# Tuning an antibody Fv against a Mucilaginibacter phage tail protein

This site on a phage tail protein from Mucilaginibacter sp. mixes aromatic rings with acidic and basic side chains, mostly on loops and a helical stretch. A binder has to cover the greasy surfaces while offering partners to the charged and polar groups that it shields from water.

Target: MNPYIGEIRMTAFDYAPKFWLTCNGMELNIREFNELYEVIGTTYGGDGKETFRLPDLSGRVPIHYGQGEGLSNYPMNQVTGSEFATLHTNTGKPAEGAVYTNETETGLINIQPALAVNFIIATFGAKHYK

Starting Fv: VH: EVQLVQSGPELKKPGASVKVSCKASGYSFTEFIINWVRQAPGQGLEWMGWIQTYTGTPTYADDFKGRFVFSLDTSVSTAYLQISSLKAEDTAVYYCERESPISNWGQGTLVTVSS VL: DIQVTQSPSSLSASVGDRVTITCITSTDVDFYLNWYQQKPGKVPKLLISGASRLVPGVPSRFSGSGSGTDFTLTISSLQPEDVATYYCLQFNEDHDTFGQGTKVEIK

A model of the two together, with the target as the first chain:
Amino acid sequence: MNPYIGEIRMTAFDYAPKFWLTCNGMELNIREFNELYEVIGTTYGGDGKETFRLPDLSGRVPIHYGQGEGLSNYPMNQVTGSEFATLHTNTGKPAEGAVYTNETETGLINIQPALAVNFIIATFGAKHYK
Amino acid sequence: EVQLVQSGPELKKPGASVKVSCKASGYSFTEFIINWVRQAPGQGLEWMGWIQTYTGTPTYADDFKGRFVFSLDTSVSTAYLQISSLKAEDTAVYYCERESPISNWGQGTLVTVSS
Amino acid sequence: DIQVTQSPSSLSASVGDRVTITCITSTDVDFYLNWYQQKPGKVPKLLISGASRLVPGVPSRFSGSGSGTDFTLTISSLQPEDVATYYCLQFNEDHDTFGQGTKVEIK
């Protein structure tokens, strides 16, 4: 099945094949990639006049956008989470004067076991009809 | 601005070798493949193959397996076409092309093979 | 390799005429077919990408249609600067194939 323009896939190889680009936030020229721009616009950045950007999944886990029952709302391109959790007071500031089991450290490792793979986006393919 | 600048014309004898260069600028060289295309005098375009610029892996059209070698030097953003054991029928203009939605072509390199 | 048959091999038309060039592939190439223009003494230039996408900067009198095995390039109103040889290229798999070309001239 031919991909839709703007479709994202995971691959085990570290390059993008013909008609794909790596989801590394690269800035593209709208005139050159006008069909991809019609699909994703400036959702992931760019000035919307001459440039736009690809999604940047470097070091990030994709999630479905929107709001699940009992969950936060995650609009498209929402970047969230951090590699370290910082303990905060109820005012949102980092905890002051707290002593943690690893002593003066104010952050905890927040990375789940993970395996890095490549994410690629199609720059050529079937058009969308909304 | 994307540019592909090829080396100058070559005049060779049958049996010699030639190496055509294609220097790219204005874009991230390893993100786009390079095609090689041949056009003999008065003839049509003939696809020779392509090279994956990230991996250096070439793919050759059936008629170009053997004497034709694609290679790269990514440190200078340059693709190469080497032709060994030149024959008179290798006389042609050789183009490099950056494969993209707008397609960018080098100016072509005339290789003339004559006794 | 996939065979590509382009027709006609040459044509002659008057300024303002509608010109149609066809390419037929030996197997289904979906929409993976490009059209190129090569003016005399010039390098080739992409006109139509993916059967029907007009490349930015190409005059709107050019259009492409078709999918699968049958493809058409149309020039709605031929202009003097359109004198050139036109090529289709299938690129459905790892091996591409050019059509043999169509030379377009003005009467």
């Amino acid at each position: 099945m031919n991909p839709y323009i703007g479709e994202i896939r995971m691959t085990a190889f570290d390059y993008a094949p013909k008609f794909w680009l790596t989801c590394n936030g690269m800035e593209l020229n709208i005139r050159e990639f006008n069909e991809l721009y019609e699909v994703i616009g400036t959702t992931y950045g760019g000035d919307g006049k001459e440039t736009f950007r690809l999604p940047d999944l470097s070091g990030r886990v994709p999630i479905h956008y929107g709001q699940g029952e009992g969950l936060s709302n995650y609009p498209m391109n929402q970047v969230t989470g951090s590699e370290f959790a910082t303990l905060h007071t109820n005012t949102g500031k980092p905890a002051e004067g707290a002593v943690y089991t690893n002593e003066t450290e104010t952050g905890l490792i927040n990375i789940q076991p993970a395996l890095a793979v490549n994410f690629i986006i199609a720059t050529f393919g079937a058009k969308h009809y909304k | 601005e994307v540019q592909l600048v090829q080396s100058g014309p070559e005049l060779k004898k049958p049996g010699a070798s030639v190496k055509v260069s294609c220097k790219a600028s204005g874009y991230s060289f390893t993100e786009f493949i390079i095609n090689w295309v041949r056009q003999a005098p008065g003839q049509g375009l003939e696809w020779m193959g392509w090279i994956q610029t990230y991996t250096g892996t070439p793919t050759y059209a059936d008629d170009f397996k053997g004497r034709f070698v694609f290679s790269l030097d990514t440190s200078v953003s340059t693709a190469y076409l080497q032709i060994s054991s030149l024959k008179a029928e290798d006389t042609a203009v050789y183009y490099c092309e950056r494969e993209s939605p707008i397609s960018n072509w080098g100016q072509g390199t005339l290789v003339t093979v004559s006794s | 390799d996939i065979q590509v048959t382009q027709s006609p091999s040459s044509l002659s038309a008057s300024v303002g005429d509608r010109v149609t060039i066809t390419c037929i592939t030996s197997t289904d190439v979906d929409f993976y077919l490009n059209w190129y223009q090569q003016k005399p003494g010039k390098v080739p230039k992409l006109l139509i990408s993916g059967a029907s996408r007009l490349v930015p900067g190409v005059p709107s009198r050019f259009s492409g249609s078709g999918s699968g095995t049958d493809f058409t390039l149309t020039i709605s109103s031929l202009q003097p600067e359109d004198v050139a040889t036109y090529y289709c290229l299938q690129f459905n798999e790892d091996h591409d194939t050019f059509g043999q070309g169509t030379k377009v001239e003005i009467k």

All structures and binding effects described here come from computation, not from measurement. The prefixes H: and L: mark the antibody's heavy and light chains, and unprefixed residues belong to the target. Numbering is sequential along each chain.

## H:Phe32→Val and L:Pro56→Asn

This mutant is predicted to bind far worse than the starting design. In CDR-H1, H:Phe32 originally rests against the target's Leu21 and Phe33, while L:Pro56 in CDR-L2 lies against Arg31. Valine may be too short to cover that hydrophobic pair, but the mutant cannot be placed reliably on the target, so its contacts are unknown. The starting design stays.

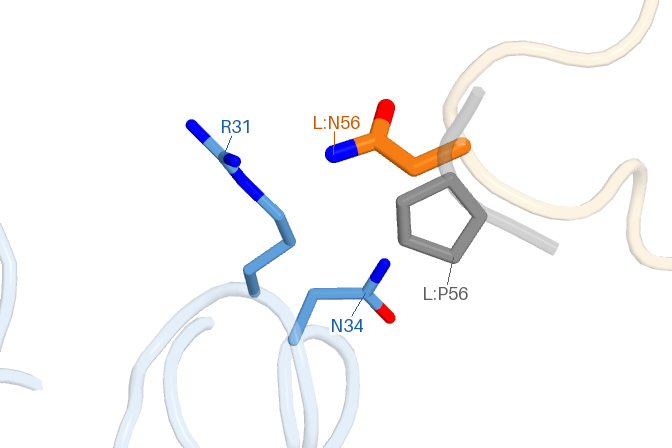
L:Pro56→Asn is shown with the old side chain in gray, the new one in orange, and the target's Arg31 and Asn34 in blue. These views use one predicted model apiece and draw its polar contacts as dashes; a bond that most other predictions lack is treated as absent in the text.

## L:Asp30→Leu and L:Phe31→Ser

Together, these CDR-L1 substitutions are predicted to be roughly neutral. Leucine replaces the aspartate's hydrogen bond to Asn2 with simple packing. Serine only grazes Phe124, whereas the phenylalanine covers Asn2, Phe124, Gly125 and Ala126. The contacts do not explain why these losses cost so little, and the pair is not adopted.

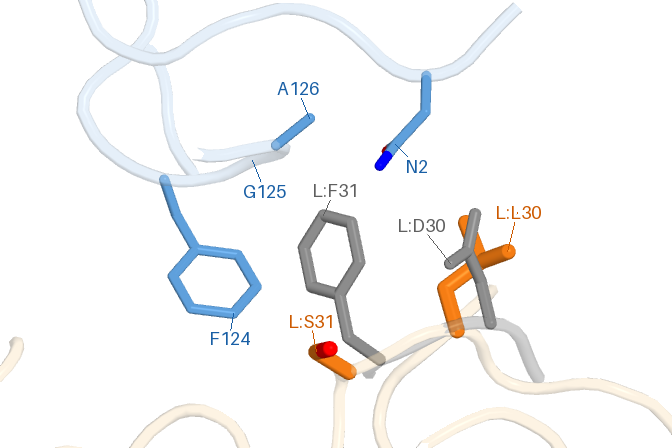
L:Asp30→Leu and L:Phe31→Ser appear beside Asn2, Phe124, Gly125 and Ala126.

## H:Tyr54→Leu and H:Arg98→Met

The result is a much poorer predicted binder, with no dependable bound structure. In the starting design, which is retained, H:Tyr54 in CDR-H2 contacts Asp14 and Tyr15, and H:Arg98 in CDR-H3 forms a salt bridge with Glu32. Methionine cannot balance that carboxylate's charge, a plausible cost that is inseparable here from the effect of the leucine.

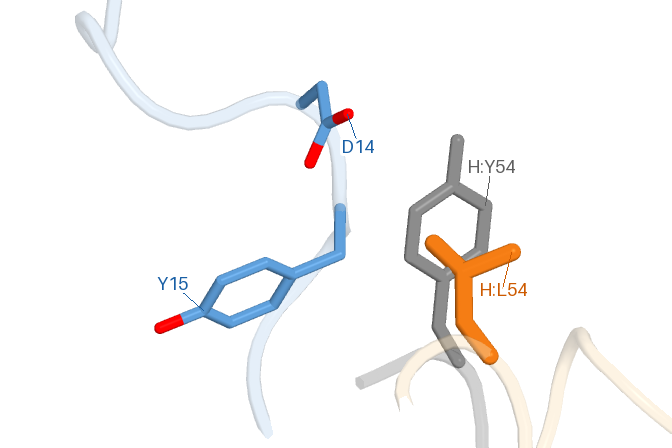
H:Tyr54→Leu is drawn with Asp14 and Tyr15.

## H:Phe32→Trp and L:Asp96→Gly

This pair is predicted to be strongly deleterious and is set aside. Tryptophan enlarges the ring that meets Leu21 and Phe33, while glycine removes the CDR-L3 carboxylate that pairs with Lys18. Crowding or the missing salt bridge could be responsible, but the modelled complex is too uncertain to tell.

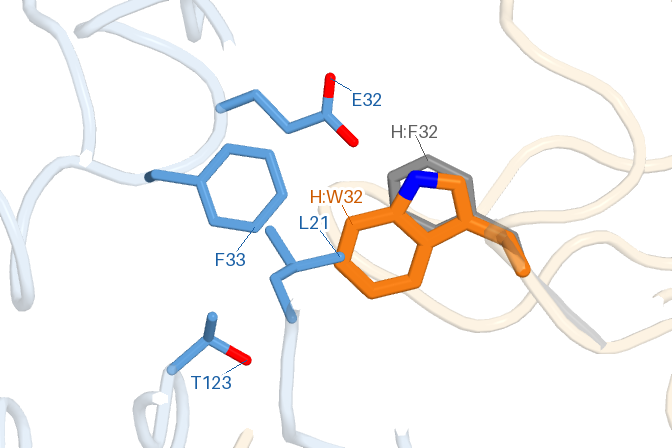
H:Phe32→Trp is laid onto the earlier design's pose, near Leu21, Glu32, Phe33 and Thr123.

## H:Glu31→Val and L:Glu93→Pro

This mutant is predicted to bind more tightly than the starting design. H:Val31 contacts Met26 as the glutamate does, and a nonpolar side chain probably suits methionine better. L:Glu93 has no stable target contact, and its replacement just brushes Lys18, although proline may also stiffen CDR-L3.

Elsewhere, H:Ser100 loses its hydrogen bond to Glu32, and L:Pro56 leaves Arg31. Neither substitution can be credited alone, and both go forward in the best design so far.

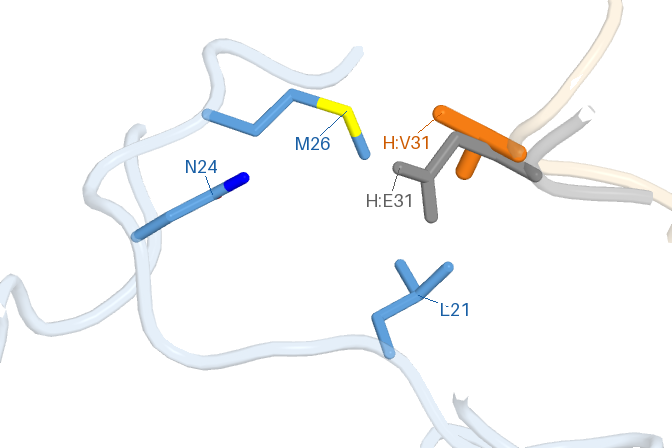
H:Glu31→Val is shown among Leu21, Asn24 and Met26.

## H:Gln52→Met and H:Tyr54→Phe

With these CDR-H2 substitutions, the Fv is predicted to bind worse. In the best design so far, H:Gln52 hydrogen-bonds to the backbone of Ala16, and H:Tyr54 to Asp14. Methionine and phenylalanine lack the amide and hydroxyl for those bonds, and both simply lean on Tyr15. Packing apparently does not repay the loss in this pair, which is dropped.

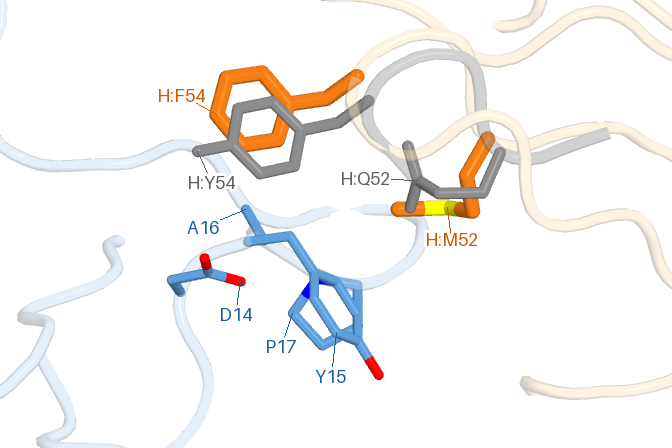
H:Gln52→Met and H:Tyr54→Phe appear with Asp14, Tyr15, Ala16 and Pro17.

## H:Gln52→Asn and L:Phe31→Gly

By the score, this mutant is inferior to the best design so far and is not kept. Asparagine retains an amide but seems too short to reach the Ala16 backbone, and it only skims Tyr15. Glycine gives up the ring's contacts with Phe124, Gly125 and Ala126. The hydrogen bond from L:Asp30 to Asn2 and the contact of L:Arg53 with Lys127 also disappear.

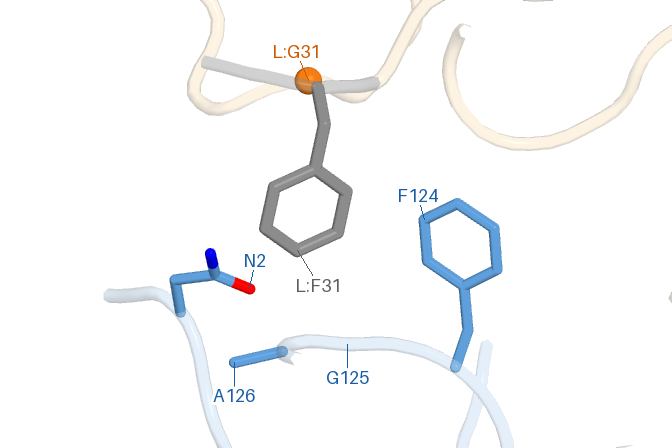
L:Phe31→Gly is drawn beside Asn2, Phe124, Gly125 and Ala126.

## H:Phe32→Ile and L:Tyr32→Phe

This combination is predicted to bind far more weakly and is discarded. Isoleucine replaces the flat ring facing Leu21 and Phe33 with a branched chain. In the light chain, phenylalanine lacks the hydroxyl available for hydrogen bonding to Asn2. Either change could matter, and no trustworthy bound arrangement emerges to help distinguish them.

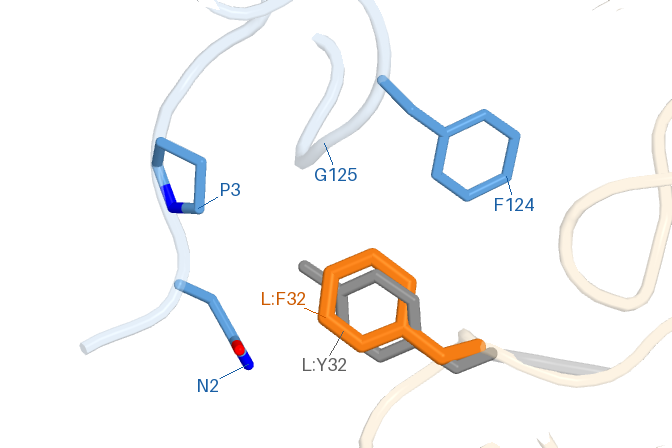
L:Tyr32→Phe is shown with Asn2, Pro3, Phe124 and Gly125.

## H:Thr55→Ile and L:Phe31→Leu

These substitutions are predicted to be highly deleterious, so neither goes forward. H:Ile55 keeps the threonine's contact with Tyr15, which H:Gln52 now also meets. L:Leu31 hardly reaches Phe124, while L:Tyr32 stops packing against Asn2 and L:Arg53 leaves Lys127. The light chain may sit more loosely, but the ring's removal alone is an incomplete explanation, since the earlier serine mutant tolerates it.

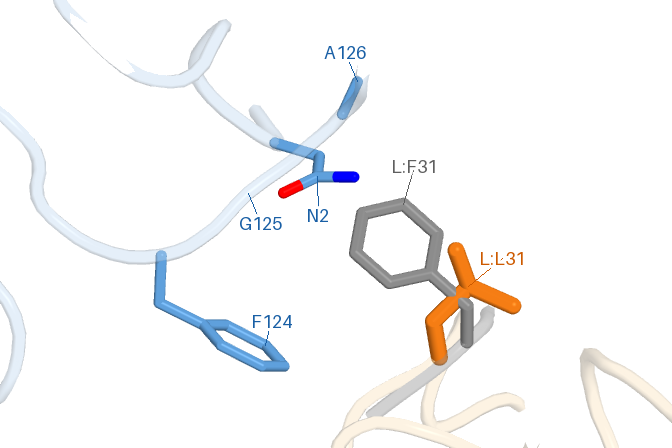
L:Phe31→Leu appears next to Asn2, Phe124, Gly125 and Ala126.

## H:Asn35→Glu and L:Tyr32→Asn

This mutant is a better predicted binder than the best design so far. Where H:Asn35 scarcely meets Lys18, glutamate forms a salt bridge, giving the lysine an acidic partner alongside L:Asp96. L:Asn32 gives up the tyrosine's packing against Asn2 and Phe124 but preserves a hydrogen bond to Asn2.

In addition, L:Phe31 gains contact with Asn2, and H:Gln52 with Tyr15. The new charge pair is a likely contributor, though it is not tested alone. Both substitutions are carried forward.

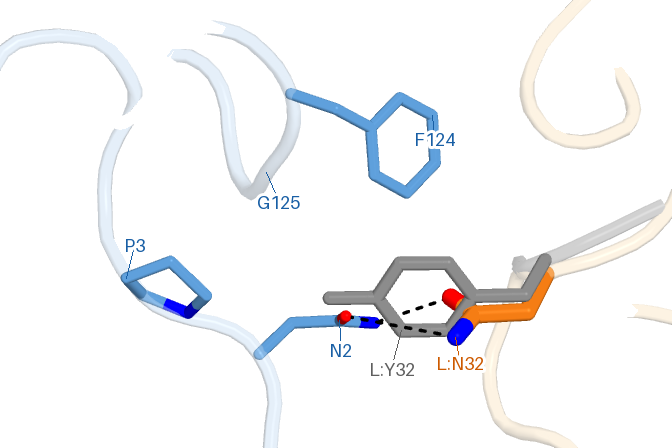
L:Tyr32→Asn is drawn with Asn2, Pro3, Phe124 and Gly125.

## H:Tyr54→Lys and H:Glu99→Met

The pair is predicted to be beneficial and joins the best design so far. H:Met99 lies against Lys18 and Phe19, as the glutamate does. Methionine plausibly fits the aromatic ring and the lysine's hydrocarbon stem better, especially with other residues already balancing the charge. Nearby, H:Ser100 gains contact with Phe33.

H:Lys54 still touches Tyr15 but loses the tyrosine's contact with Asp14, so no new salt bridge accounts for the gain.

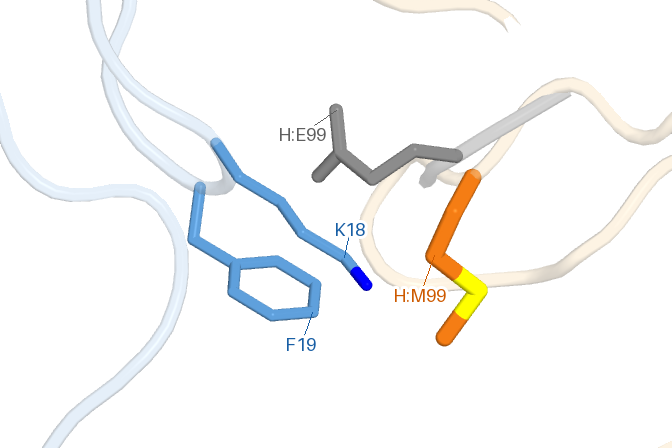
H:Glu99→Met is shown beside Lys18 and Phe19.

## H:Pro101→Tyr and L:Phe91→Val

This mutant is predicted to bind much worse and is not retained. The proline contacts Phe33 and Thr123, whereas tyrosine spreads across Glu32, Phe33, Glu35 and Phe124 and hydrogen-bonds to Glu35 and the Thr123 backbone. L:Val91 still meets Phe19 and Phe124, with a smaller side chain.

However, H:Met99 loses Lys18, and H:Ser100 loses both its hydrogen bond to Glu32 and its contact with Phe33. The tyrosine may win its contacts by displacing its CDR-H3 neighbours.

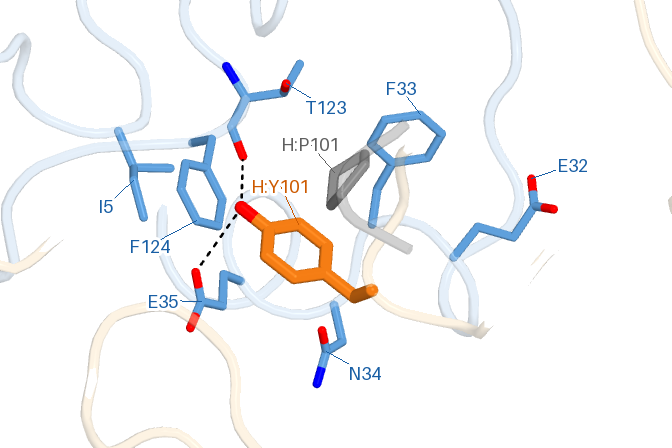
H:Pro101→Tyr appears among target residues including Glu32, Phe33, Glu35, Thr123 and Phe124.

## H:Phe32→Trp and L:Phe31→Tyr

Enlarging both aromatic side chains gives a far poorer predicted binder, leaving the best design so far unchanged. H:Trp32 still reaches Leu21 and Phe33, but L:Tyr31 only brushes Asn2 and Phe124 and loses Gly125 and Ala126. Also gone are the L:Asp30 hydrogen bond to Asn2 and the contacts of H:Ser100 with Phe33 and L:Pro56 with Asn34. Such scattered losses suggest that the extra bulk shifts the fit.

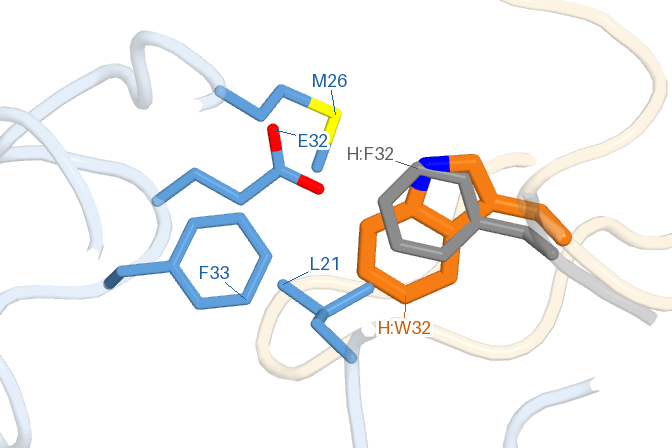
H:Phe32→Trp is drawn with Leu21, Met26, Glu32 and Phe33.

## L:Asp30→His and L:Pro56→Asp

This mutant is predicted to bind more weakly and is set aside. L:Asp56 trades the proline's contact with Asn34 for a salt bridge with Arg31, while L:His30 merely grazes Asn2 without a hydrogen bond. H:Pro101 gains contact with Glu32, but H:Met99 leaves Lys18, and H:Ser100 loses its Glu32 hydrogen bond and Phe33 contact. These losses seem to outweigh the new charge pair.

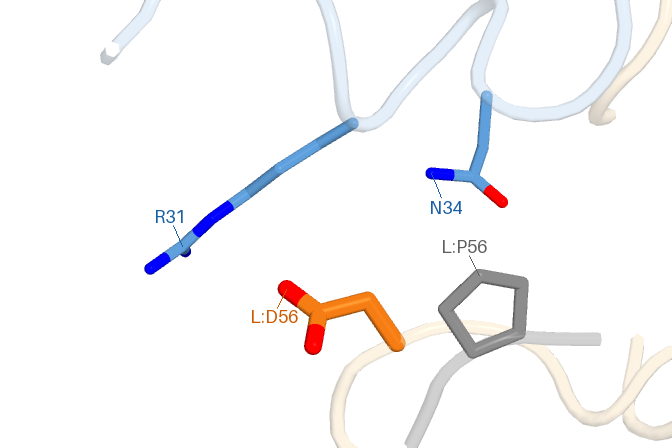
L:Pro56→Asp is shown beside Arg31 and Asn34.

## The resulting design and what the target favors

The overall best design carries H:Glu31→Val, H:Asn35→Glu, H:Tyr54→Lys, H:Glu99→Met, L:Tyr32→Asn and L:Glu93→Pro. It is predicted to bind far better than the starting Fv, and its interface is modelled with confidence.

Final Fv: VH: EVQLVQSGPELKKPGASVKVSCKASGYSFTVFIIEWVRQAPGQGLEWMGWIQTKTGTPTYADDFKGRFVFSLDTSVSTAYLQISSLKAEDTAVYYCERMSPISNWGQGTLVTVSS VL: DIQVTQSPSSLSASVGDRVTITCITSTDVDFNLNWYQQKPGKVPKLLISGASRLVPGVPSRFSGSGSGTDFTLTISSLQPEDVATYYCLQFNPDHDTFGQGTKVEIK

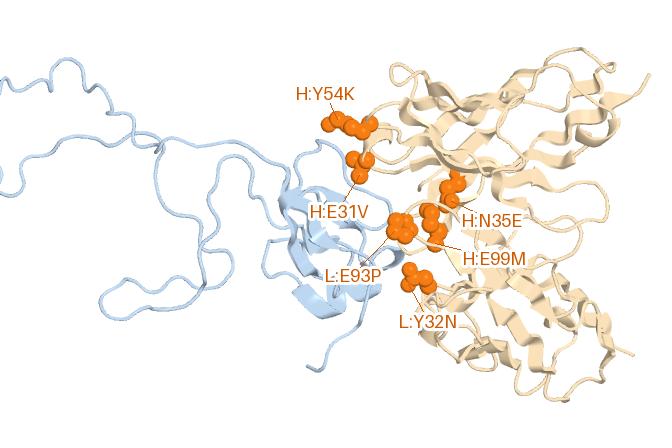
The whole final complex shows the target in pale blue and the binder in pale orange, with side chains that differ from the start as orange spheres.

Because the substitutions come in pairs, preferences at single positions are inferences. The predictions favor acidic partners for Lys18 at H:Glu35 and L:Asp96, with nonpolar packing from H:Ile33 and H:Met99. They also favor nonpolar H:Val31 against Met26, and keeping H:Phe32 over Leu21 and Phe33, since every mutant that alters this ring fares far worse. L:Phe31 and L:Phe91 cover Phe124, although one mutant loses the former without a net cost.

Among polar contacts, the favored design pairs H:Arg98 and L:Arg53 with the target's Glu32 and Glu35. It keeps the long amide of H:Gln52 for the Ala16 backbone, and hydrogen-bonding side chains at L:Asp30 and L:Asn32 for Asn2. H:Lys54 and L:Asn32 suggest that neither position needs a ring.

The predictions argue against stripping charge partners, enlarging rings that already fit, and adding contacts at the expense of those that CDR-H3 makes with Lys18, Glu32 and Phe33.